The target is DNA-directed RNA polymerase subunit Rpo4: MVTSSEQSGKIISLVEAKNILKKISKERKELLYEQKIALEHAEAFAKLSAKQTKGLIAELMKLDHVEEIHAYKITDILPKNEDDVKAIFAKERYTPNDKEVKNILEIVNKYSLE

The starting antibody Fv, with its heavy chain (HC) and light chain (LC) each numbered sequentially: VH: EVQLVQSGAEVKKPGASVKVSCKASGYTYTSIYLYWVRQAPGQGLEWIGEIFGDNDYTNFNEKFKSRATLTVDTSTSTAYLELSSLRSEDTAVYYCARIKKTSYWGQGTLVTVSS VL: DIQMTQSPSSLSASVGDRVTITCKASQNIGILLAWFQQKPGKAPKGLIYSITSLQSGVPSRFSGSGSGTDFTLTISSLQPEDFATYYCQQYGYGRSTFGQGTKVEIK

In silico complex, binder last:
């Protein structure tokens, strides 16, 4: 819900959702209950700045097996190990091999260690 | 299938600006993630920068950072390179390209900078 | 900046020859490496992406290999239409760079 508020079905990250909800909160005295819960979730799980989020998505999209939905999911989760990466693709027809999984982690680690 | 069609050749004087357009087509694969590359006469390929239009991410070759601007108009699926303060050494063919799986290159735009 | 150095800068070969072009990166670049073919007056044409993946419509005589810093484009049996200039490109990690090119000429 938080990821598709006022943008015409455009995918957004948890960081973007967090920033939108914080802006709404500053413009209104209070959020709706559901909006409050969504903000608390985004704050708990959004680890990167908006600039870092944009850069990570762009770099992940350069990998040939990573589509936009995957790049956003990877960026929101920030997988720490190969099993976490594999879980993101668990319901996909394509299953990344060990090399592809390692390539994803190399990119993610560049951003999560900085 | 993605096709990239660029604007026509330009002749400019030193100190002017040029704006090159790159229109993408292909409904299923319309993602505005583009590289800009140039090639001076008799020379190799030189990366200028890149743009991911979905989130306004840009990145530039340091050589061009102060003079180059990359933009995207998502309503028309058109990307733009603007290069200011032109010099004679900016004479080159300018390409837009999408490089993921199958690469697609625009046909090139010759920019000639002469007095 | 990541420097991409191609070898050789030019070569002469005959139809049927096996041609090998190398590209060396100044640091480890992962898998985001591509190879392009360019003929005079034409835009570059993609051959290989992700080191080894052949683009659709590219003949199987073209292959890519390598890892880390050392990469190779091989043409197993050179054909008349393969006389061109070849470029490698790294296209990840914040900026892209091209090798200086390798011209393949008729012997």
């Amino acid at each position: 819900m938080v990821t598709s508020s006022e943008q015409s079905g455009k995918i957004i990250s948890l960081v973007e959702a967090k920033n939108i909800l914080k802006k709404i909160s500053k413009e209104r005295k209070e959020l709706l209950y559901e909006q409050k819960i969504a903000l608390e979730h985004a704050e708990a799980f959004a680890k990167l700045s908006a600039k870092q989020t944009k850069g990570l998505i762009a770099e992940l999209m350069k990998l040939d097996h990573v589509e936009e939905i995957h790049a956003y999911k990877i960026t929101d989760i920030l997988p720490k190990n190969e099993d976490d990466v594999k879980a993101i693709f668990a319901k996909e027809r394509y299953t990344p091999n060990d090399k592809e999984v390692k390539n994803i982690l190399e990119i993610v680690n560049k951003y999560s260690l900085e | 299938e993605v096709q990239l069609v660029q604007s026509g050749a330009e002749v400019k004087k030193p100190g002017a600006s040029v704006k090159v357009s790159c229109k993408a087509s292909g409904y299923t694969y319309t993602s505005i993630y583009l590289y800009w590359v140039r090639q001076a006469p008799g020379q190799g390929l030189e990366w200028i920068g890149e743009i991911f239009g979905d989130n306004d991410y840009t990145n530039f070759n340091e050589k061009f950072k102060s003079r180059a601007t990359l933009t995207v108009d998502t309503s028309t699926s058109t990307a733009y390179l603007e290069l200011s303060s032109l010099r004679s050494e900016d004479t080159a063919v300018y390409y837009c390209a999408r490089i993921k799986k199958t690469s697609y290159w625009g046909q090139g735009t010759l920019v000639t900078v002469s007095s | 900046d990541i420097q991409m150095t191609q070898s050789p800068s030019s070569l002469s070969a005959s139809v049927g020859d096996r041609v090998t072009i190398t590209c060396k990166a100044s640091q480890n670049i992962g898998i985001l490496l591509a190879w392009f073919q360019q003929k005079p007056g034409k835009a570059p044409k993609g051959l290989i992406y992700s080191i080894t993946s052949l683009q659709s419509g590219v003949p199987s005589r073209f292959s890519g290999s390598g890892s880390g810093t050392d990469f190779t484009l091989t043409i197993s049996s050179l054909q008349p239409e393969d006389f061109a200039t070849y470029y490698c490109q790294q296209y990840g990690y914040g900026r892209s760079t091209f090798g200086q090119g390798t011209k393949v000429e008729i012997k």

Every structure and effect below comes from a computer model's assessment of the interface, not from measurement.

## Mutant 1: LC Y49

Y to R at position 49 of the LC is expected to enhance affinity. This framework tyrosine only rests against D64, in a target loop. Arginine keeps that contact and adds a salt bridge to D64 and a hydrogen bond to the backbone of target K62. A long, positive side chain probably suits the exposed carboxylate better than a ring does. This mutant becomes the incumbent, the best design so far and the base for further mutations.

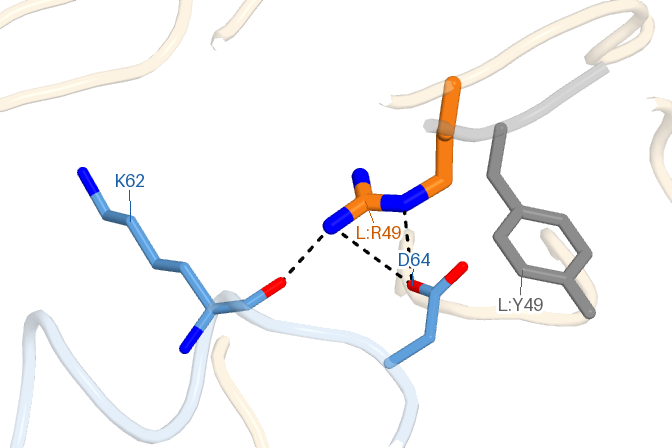
LC Y to R at position 49 beside target K62 and D64, with the old side chain gray, the new one orange and target residues blue. Dashes in these pictures mark polar contacts in a single prediction; the text counts only contacts that most of the models share.

## Mutant 2: HC K101

K to N at position 101, in HC CDR3, is predicted to be neutral. Both residues lie against target D64 and hydrogen bond to it through the backbone, and asparagine adds a bond to the backbone of target H65. The shared contacts need no positive charge, which may explain the tolerance. The incumbent keeps lysine.

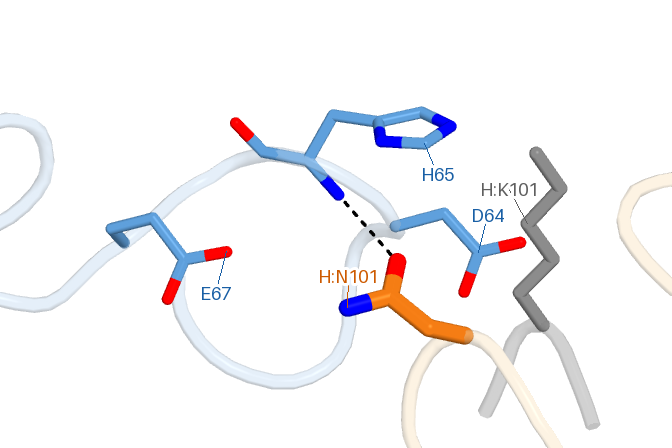
HC K to N at position 101, with target D64, H65 and E67.

## Mutant 3: LC I31

With I to D at position 31, in LC CDR1, the model finds binding about as likely as before. Isoleucine sits against target K99 and N103, whereas aspartate forms a salt bridge with K99 and a hydrogen bond with N103. Nearby, LC Y91 and Y93 lose backbone hydrogen bonds while LC G94 gains one. The new polar contacts may simply offset what is given up. The mutation is not kept.

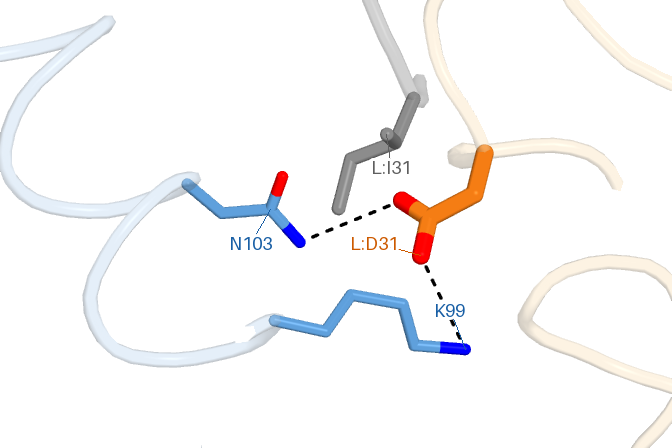
LC I to D at position 31, with target K99 and N103.

## Mutant 4: LC S50

S to G at position 50, in LC CDR2, is computed to make no real difference. Serine only grazes target K99, and glycine makes no lasting contact, although LC I31 now reaches target L63. The serine side chain seems to contribute little, and the incumbent stands.

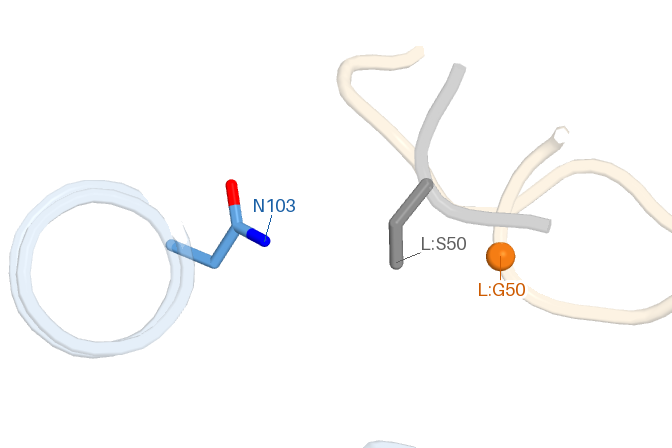
LC S to G at position 50, with target N103.

## Mutant 5: HC Y57

Y to K at position 57, in HC CDR2, is expected neither to help nor to hurt. The ring lies along a target helix at K54, G55 and A58, while lysine just brushes the first two. Elsewhere, HC S31, Y35 and F52 gain contacts, and LC R49 and Y93 each lose a hydrogen bond. These adjustments may compensate for the missing ring. Tyrosine stays.

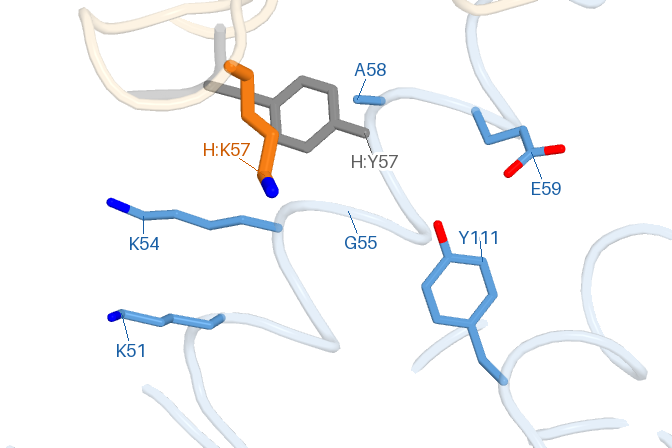
HC Y to K at position 57, with target K54, G55, A58 and E59 among the residues drawn.

## Mutant 6: HC K100

The predicted effect of K to Y at position 100, in HC CDR3, is neutral. Lysine hydrogen bonds to the backbone of target M61, L63 and V66 and leans on D64. Tyrosine trades all of this for packing against M61, while HC T30, F52 and K101 pick up contacts. A bulky residue can apparently stand in for the lysine, but with no gain the incumbent is unchanged.

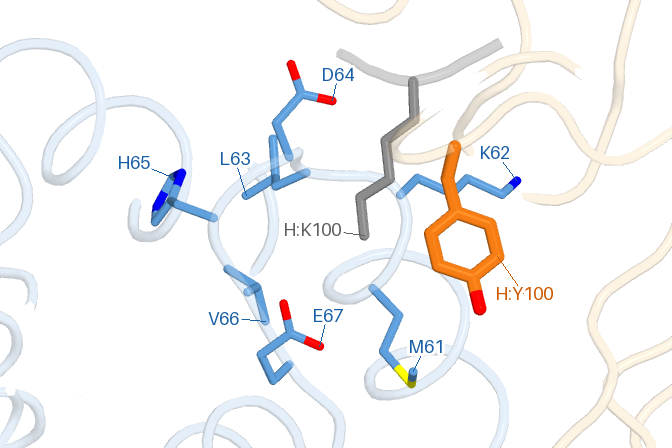
HC K to Y at position 100, with the target stretch from M61 to E67.

## Mutant 7: LC I29

I to V at position 29, in LC CDR1, is predicted to be beneficial. Neither residue makes sustained contact with the target, so the effect looks indirect. Neighboring LC I31 now packs against target L63, suggesting that the smaller side chain lets the loop settle differently. That contact also appears in the neutral mutant 4, however, so it is not a full explanation. This is the new incumbent, carrying LC R49 and V29.

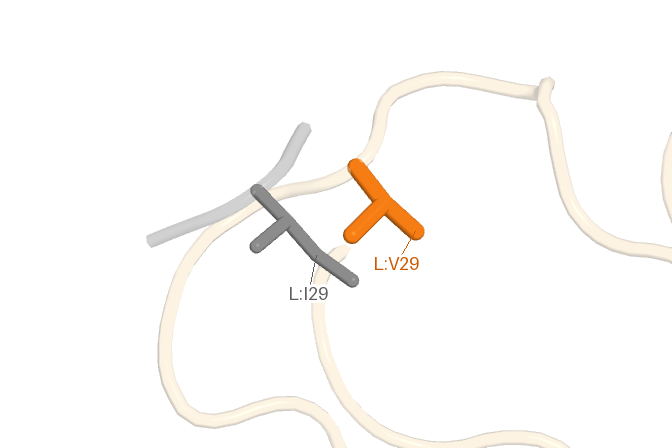
LC I to V at position 29, with no target residue close enough to be drawn.

## Mutant 8: LC Y93

Y to L at position 93, in LC CDR3, is expected to hurt. Tyrosine bridges two target helices, with a backbone hydrogen bond to E59 on one, and hydrogen bonds to N103 and E106 plus packing against K110 on the other. Leucine only touches E59, and LC G94 also loses its bond to that residue. Two new hydrogen bonds to target K62 evidently do not replace the ring's reach and its hydroxyl. The incumbent retains tyrosine.

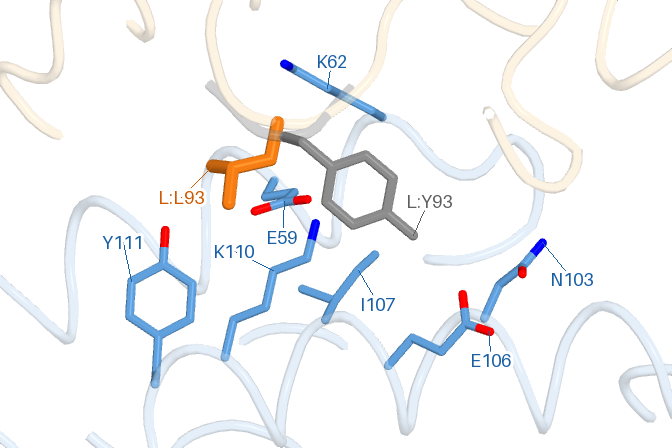
LC Y to L at position 93, with target E59, N103, E106 and K110 among the residues drawn.

## Mutant 9: HC K100

K to G at position 100 of the HC is computed to be strongly unfavorable. The three hydrogen bonds to the backbone of target M61, L63 and V66 disappear, leaving a faint touch on D64, and LC I31 loses target K99. Tyrosine also gives up those bonds yet is tolerated, so the likelier problem is the empty space, perhaps with a floppier CDR3. Lysine remains.

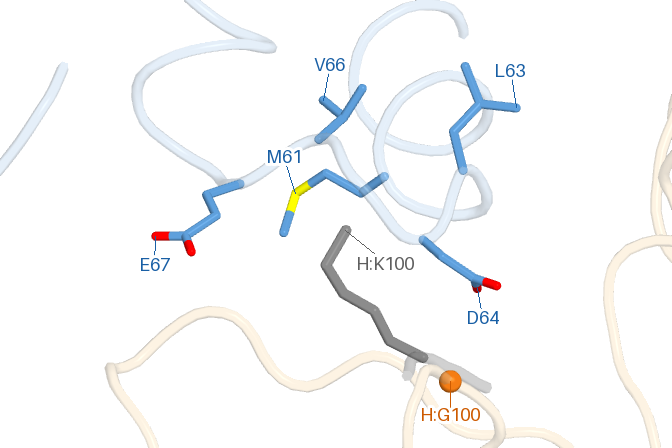
HC K to G at position 100, with target M61, L63, D64, V66 and E67.

## Mutant 10: LC I31

By the model, I to N at position 31 makes the LC mutant less likely to bind. In the current incumbent, isoleucine nestles among target L63, K99, E100 and N103, with a backbone hydrogen bond to N103. Asparagine contacts only N103, though LC S50 and T52 gain bonds to K99. It lacks both isoleucine's broad packing and the salt bridge that may have compensated in aspartate, which was tried on an earlier incumbent. The mutation is dropped.

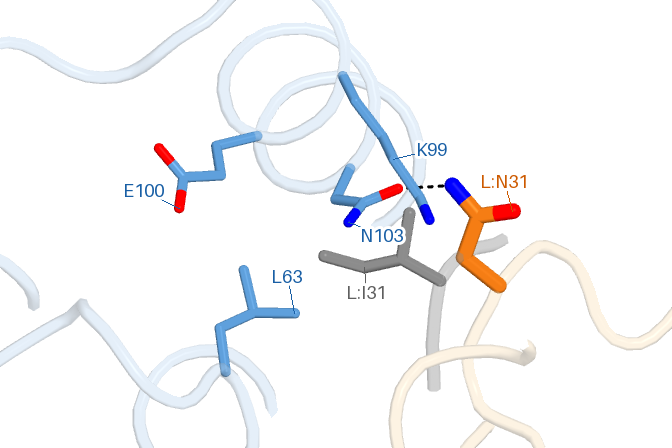
LC I to N at position 31, with target L63, K99, E100 and N103.

## Mutant 11: LC I31

I to M at position 31 of the LC is predicted to be deleterious. Methionine still meets target K99 and N103, but loses L63, E100 and the backbone hydrogen bond. Hydrophobicity alone thus seems insufficient: compact, branched isoleucine probably fits better than a flexible chain with no charge to offer K99. The incumbent holds.

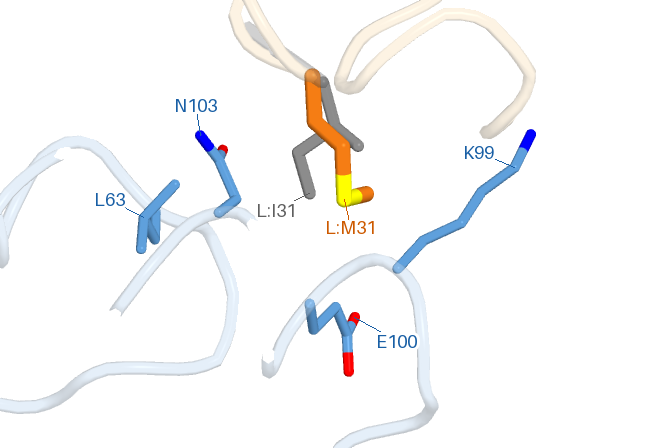
LC I to M at position 31, with target L63, K99, E100 and N103.

## Mutant 12: HC I99

I to P at position 99, in HC CDR3, is expected to reduce affinity. Isoleucine has no persistent target contact here and proline only skims target K62, so the contacts do not explain the result. Proline might constrain the backbone that positions HC K100. Isoleucine is retained.

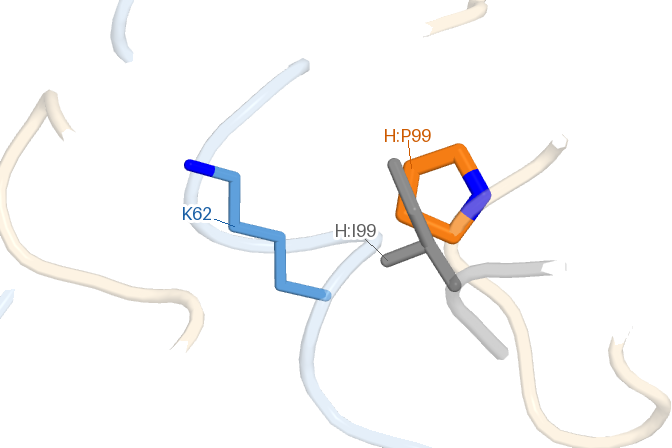
HC I to P at position 99, with target K62.

## Mutant 13: LC R49

The model rates R to N at position 49 of the LC as unfavorable. The salt bridge to target D64 dwindles to a glancing contact, and LC I31 comes away from target L63. Arginine outperforms both tyrosine and the short, neutral asparagine, which points to a need for positive charge within reach of D64. It stays in the incumbent.

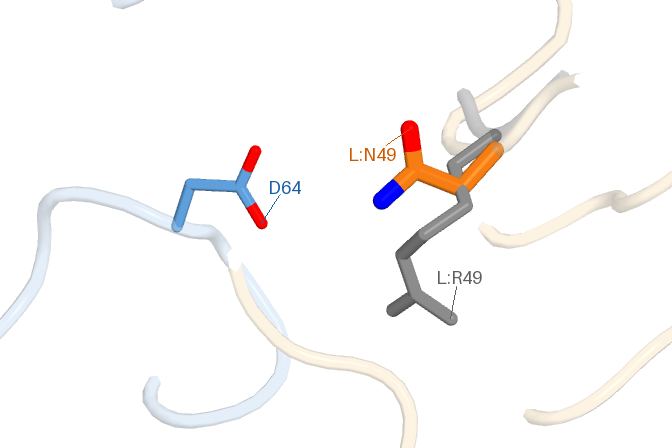
LC R to N at position 49 near target D64, with the old binder laid onto the new pose.

## Mutant 14: HC F52

F to I at position 52, in HC CDR2, is expected to hurt. Phenylalanine rests on target A58. Isoleucine touches both A58 and M61, but the binder shifts on the target. LC I31 leaves target L63 and K99 for I107, and LC L32 and T52 find new partners. The flat ring may help set the docking geometry, which an extra local contact cannot replace. The mutation is not adopted.

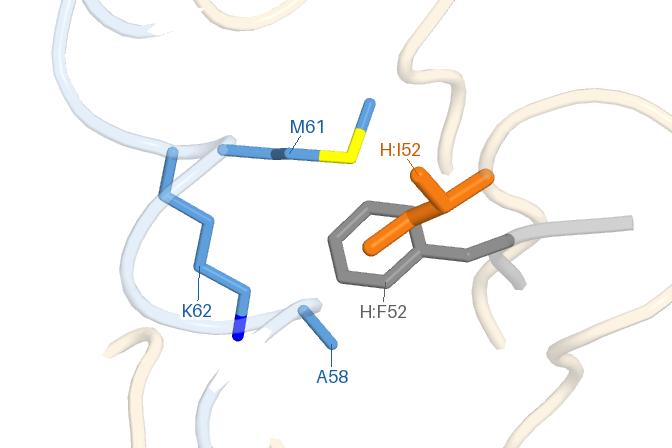
HC F to I at position 52, with target A58, M61 and K62.

## Mutant 15: HC N55

N to Y at position 55, in HC CDR2, is computed to be favorable. Asparagine contacts only target K54. Tyrosine keeps that contact, extends to I57 and Y72, and hydrogen bonds to E68 and Y72. The gain plausibly comes from a ring large enough to span two helices, covering nonpolar surface while its hydroxyl finds polar partners. HC Y55 joins LC R49 and V29 in the new incumbent.

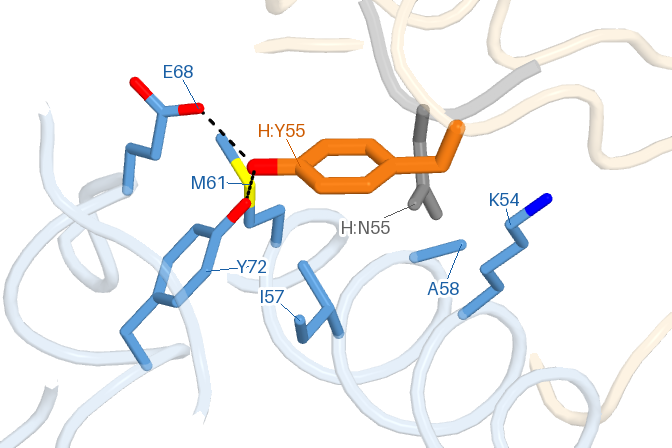
HC N to Y at position 55, with target K54, I57, E68 and Y72 among the residues drawn.

## Mutant 16: LC G30

G to A at position 30, in LC CDR1, is predicted to be strongly deleterious. Glycine lies just within reach of target N103 and E106. Alanine presses on E106, and neighboring LC I31 loses L63, E100 and its backbone hydrogen bond to N103, although LC Y91 gains contact with target K62. The methyl group may hold the loop off the helix, or the loop may need a backbone shape that favors glycine. The incumbent is unchanged.

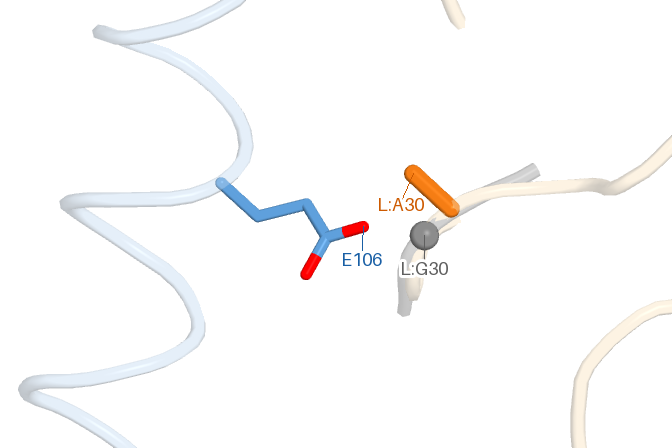
LC G to A at position 30 near target E106, with the old binder laid onto the new pose.

## The overall best design

Mutant 15 ranks highest, combining Y to R at position 49 and I to V at position 29 in the LC with N to Y at position 55 in the HC. By the model, it is far more likely to bind than the starting antibody, with moderate confidence in the interface.

Its sequence is: VH: EVQLVQSGAEVKKPGASVKVSCKASGYTYTSIYLYWVRQAPGQGLEWIGEIFGDYDYTNFNEKFKSRATLTVDTSTSTAYLELSSLRSEDTAVYYCARIKKTSYWGQGTLVTVSS VL: DIQMTQSPSSLSASVGDRVTITCKASQNVGILLAWFQQKPGKAPKGLIRSITSLQSGVPSRFSGSGSGTDFTLTISSLQPEDFATYYCQQYGYGRSTFGQGTKVEIK

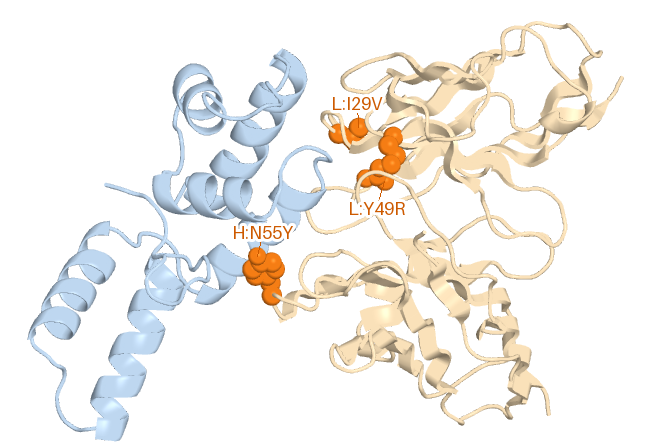
The final complex, with the target pale blue, the binder pale orange and side chains that differ from the start as orange spheres.

## What this target wants

Around the target loop containing D64, the predictions favor a long, positive side chain at LC 49 and a substantial one at HC 100, where lysine bonds to the backbone and tyrosine is tolerated. Target K62 is held by a salt bridge to HC E50 and packing from HC Y33 and LC L32, none of which was varied.

On the flanking helices, the model prefers aromatics: HC F52 over target A58 and M61, HC Y55 reaching I57, E68 and Y72, and LC Y93 spanning E59 to K110. In LC CDR1 it favors valine at 29, glycine at 30 and isoleucine at 31, facing target L63 and N103, with aspartate a possible alternative at 31. HC 57, HC 101 and LC 50 each tolerate the one substitution tried.

The predictions argue most strongly against stripping the side chain from HC 100 or adding one at LC 30. They also disfavor aliphatic replacements for HC F52 and LC Y93, proline at HC 99, asparagine at LC 49, and asparagine or methionine at LC 31.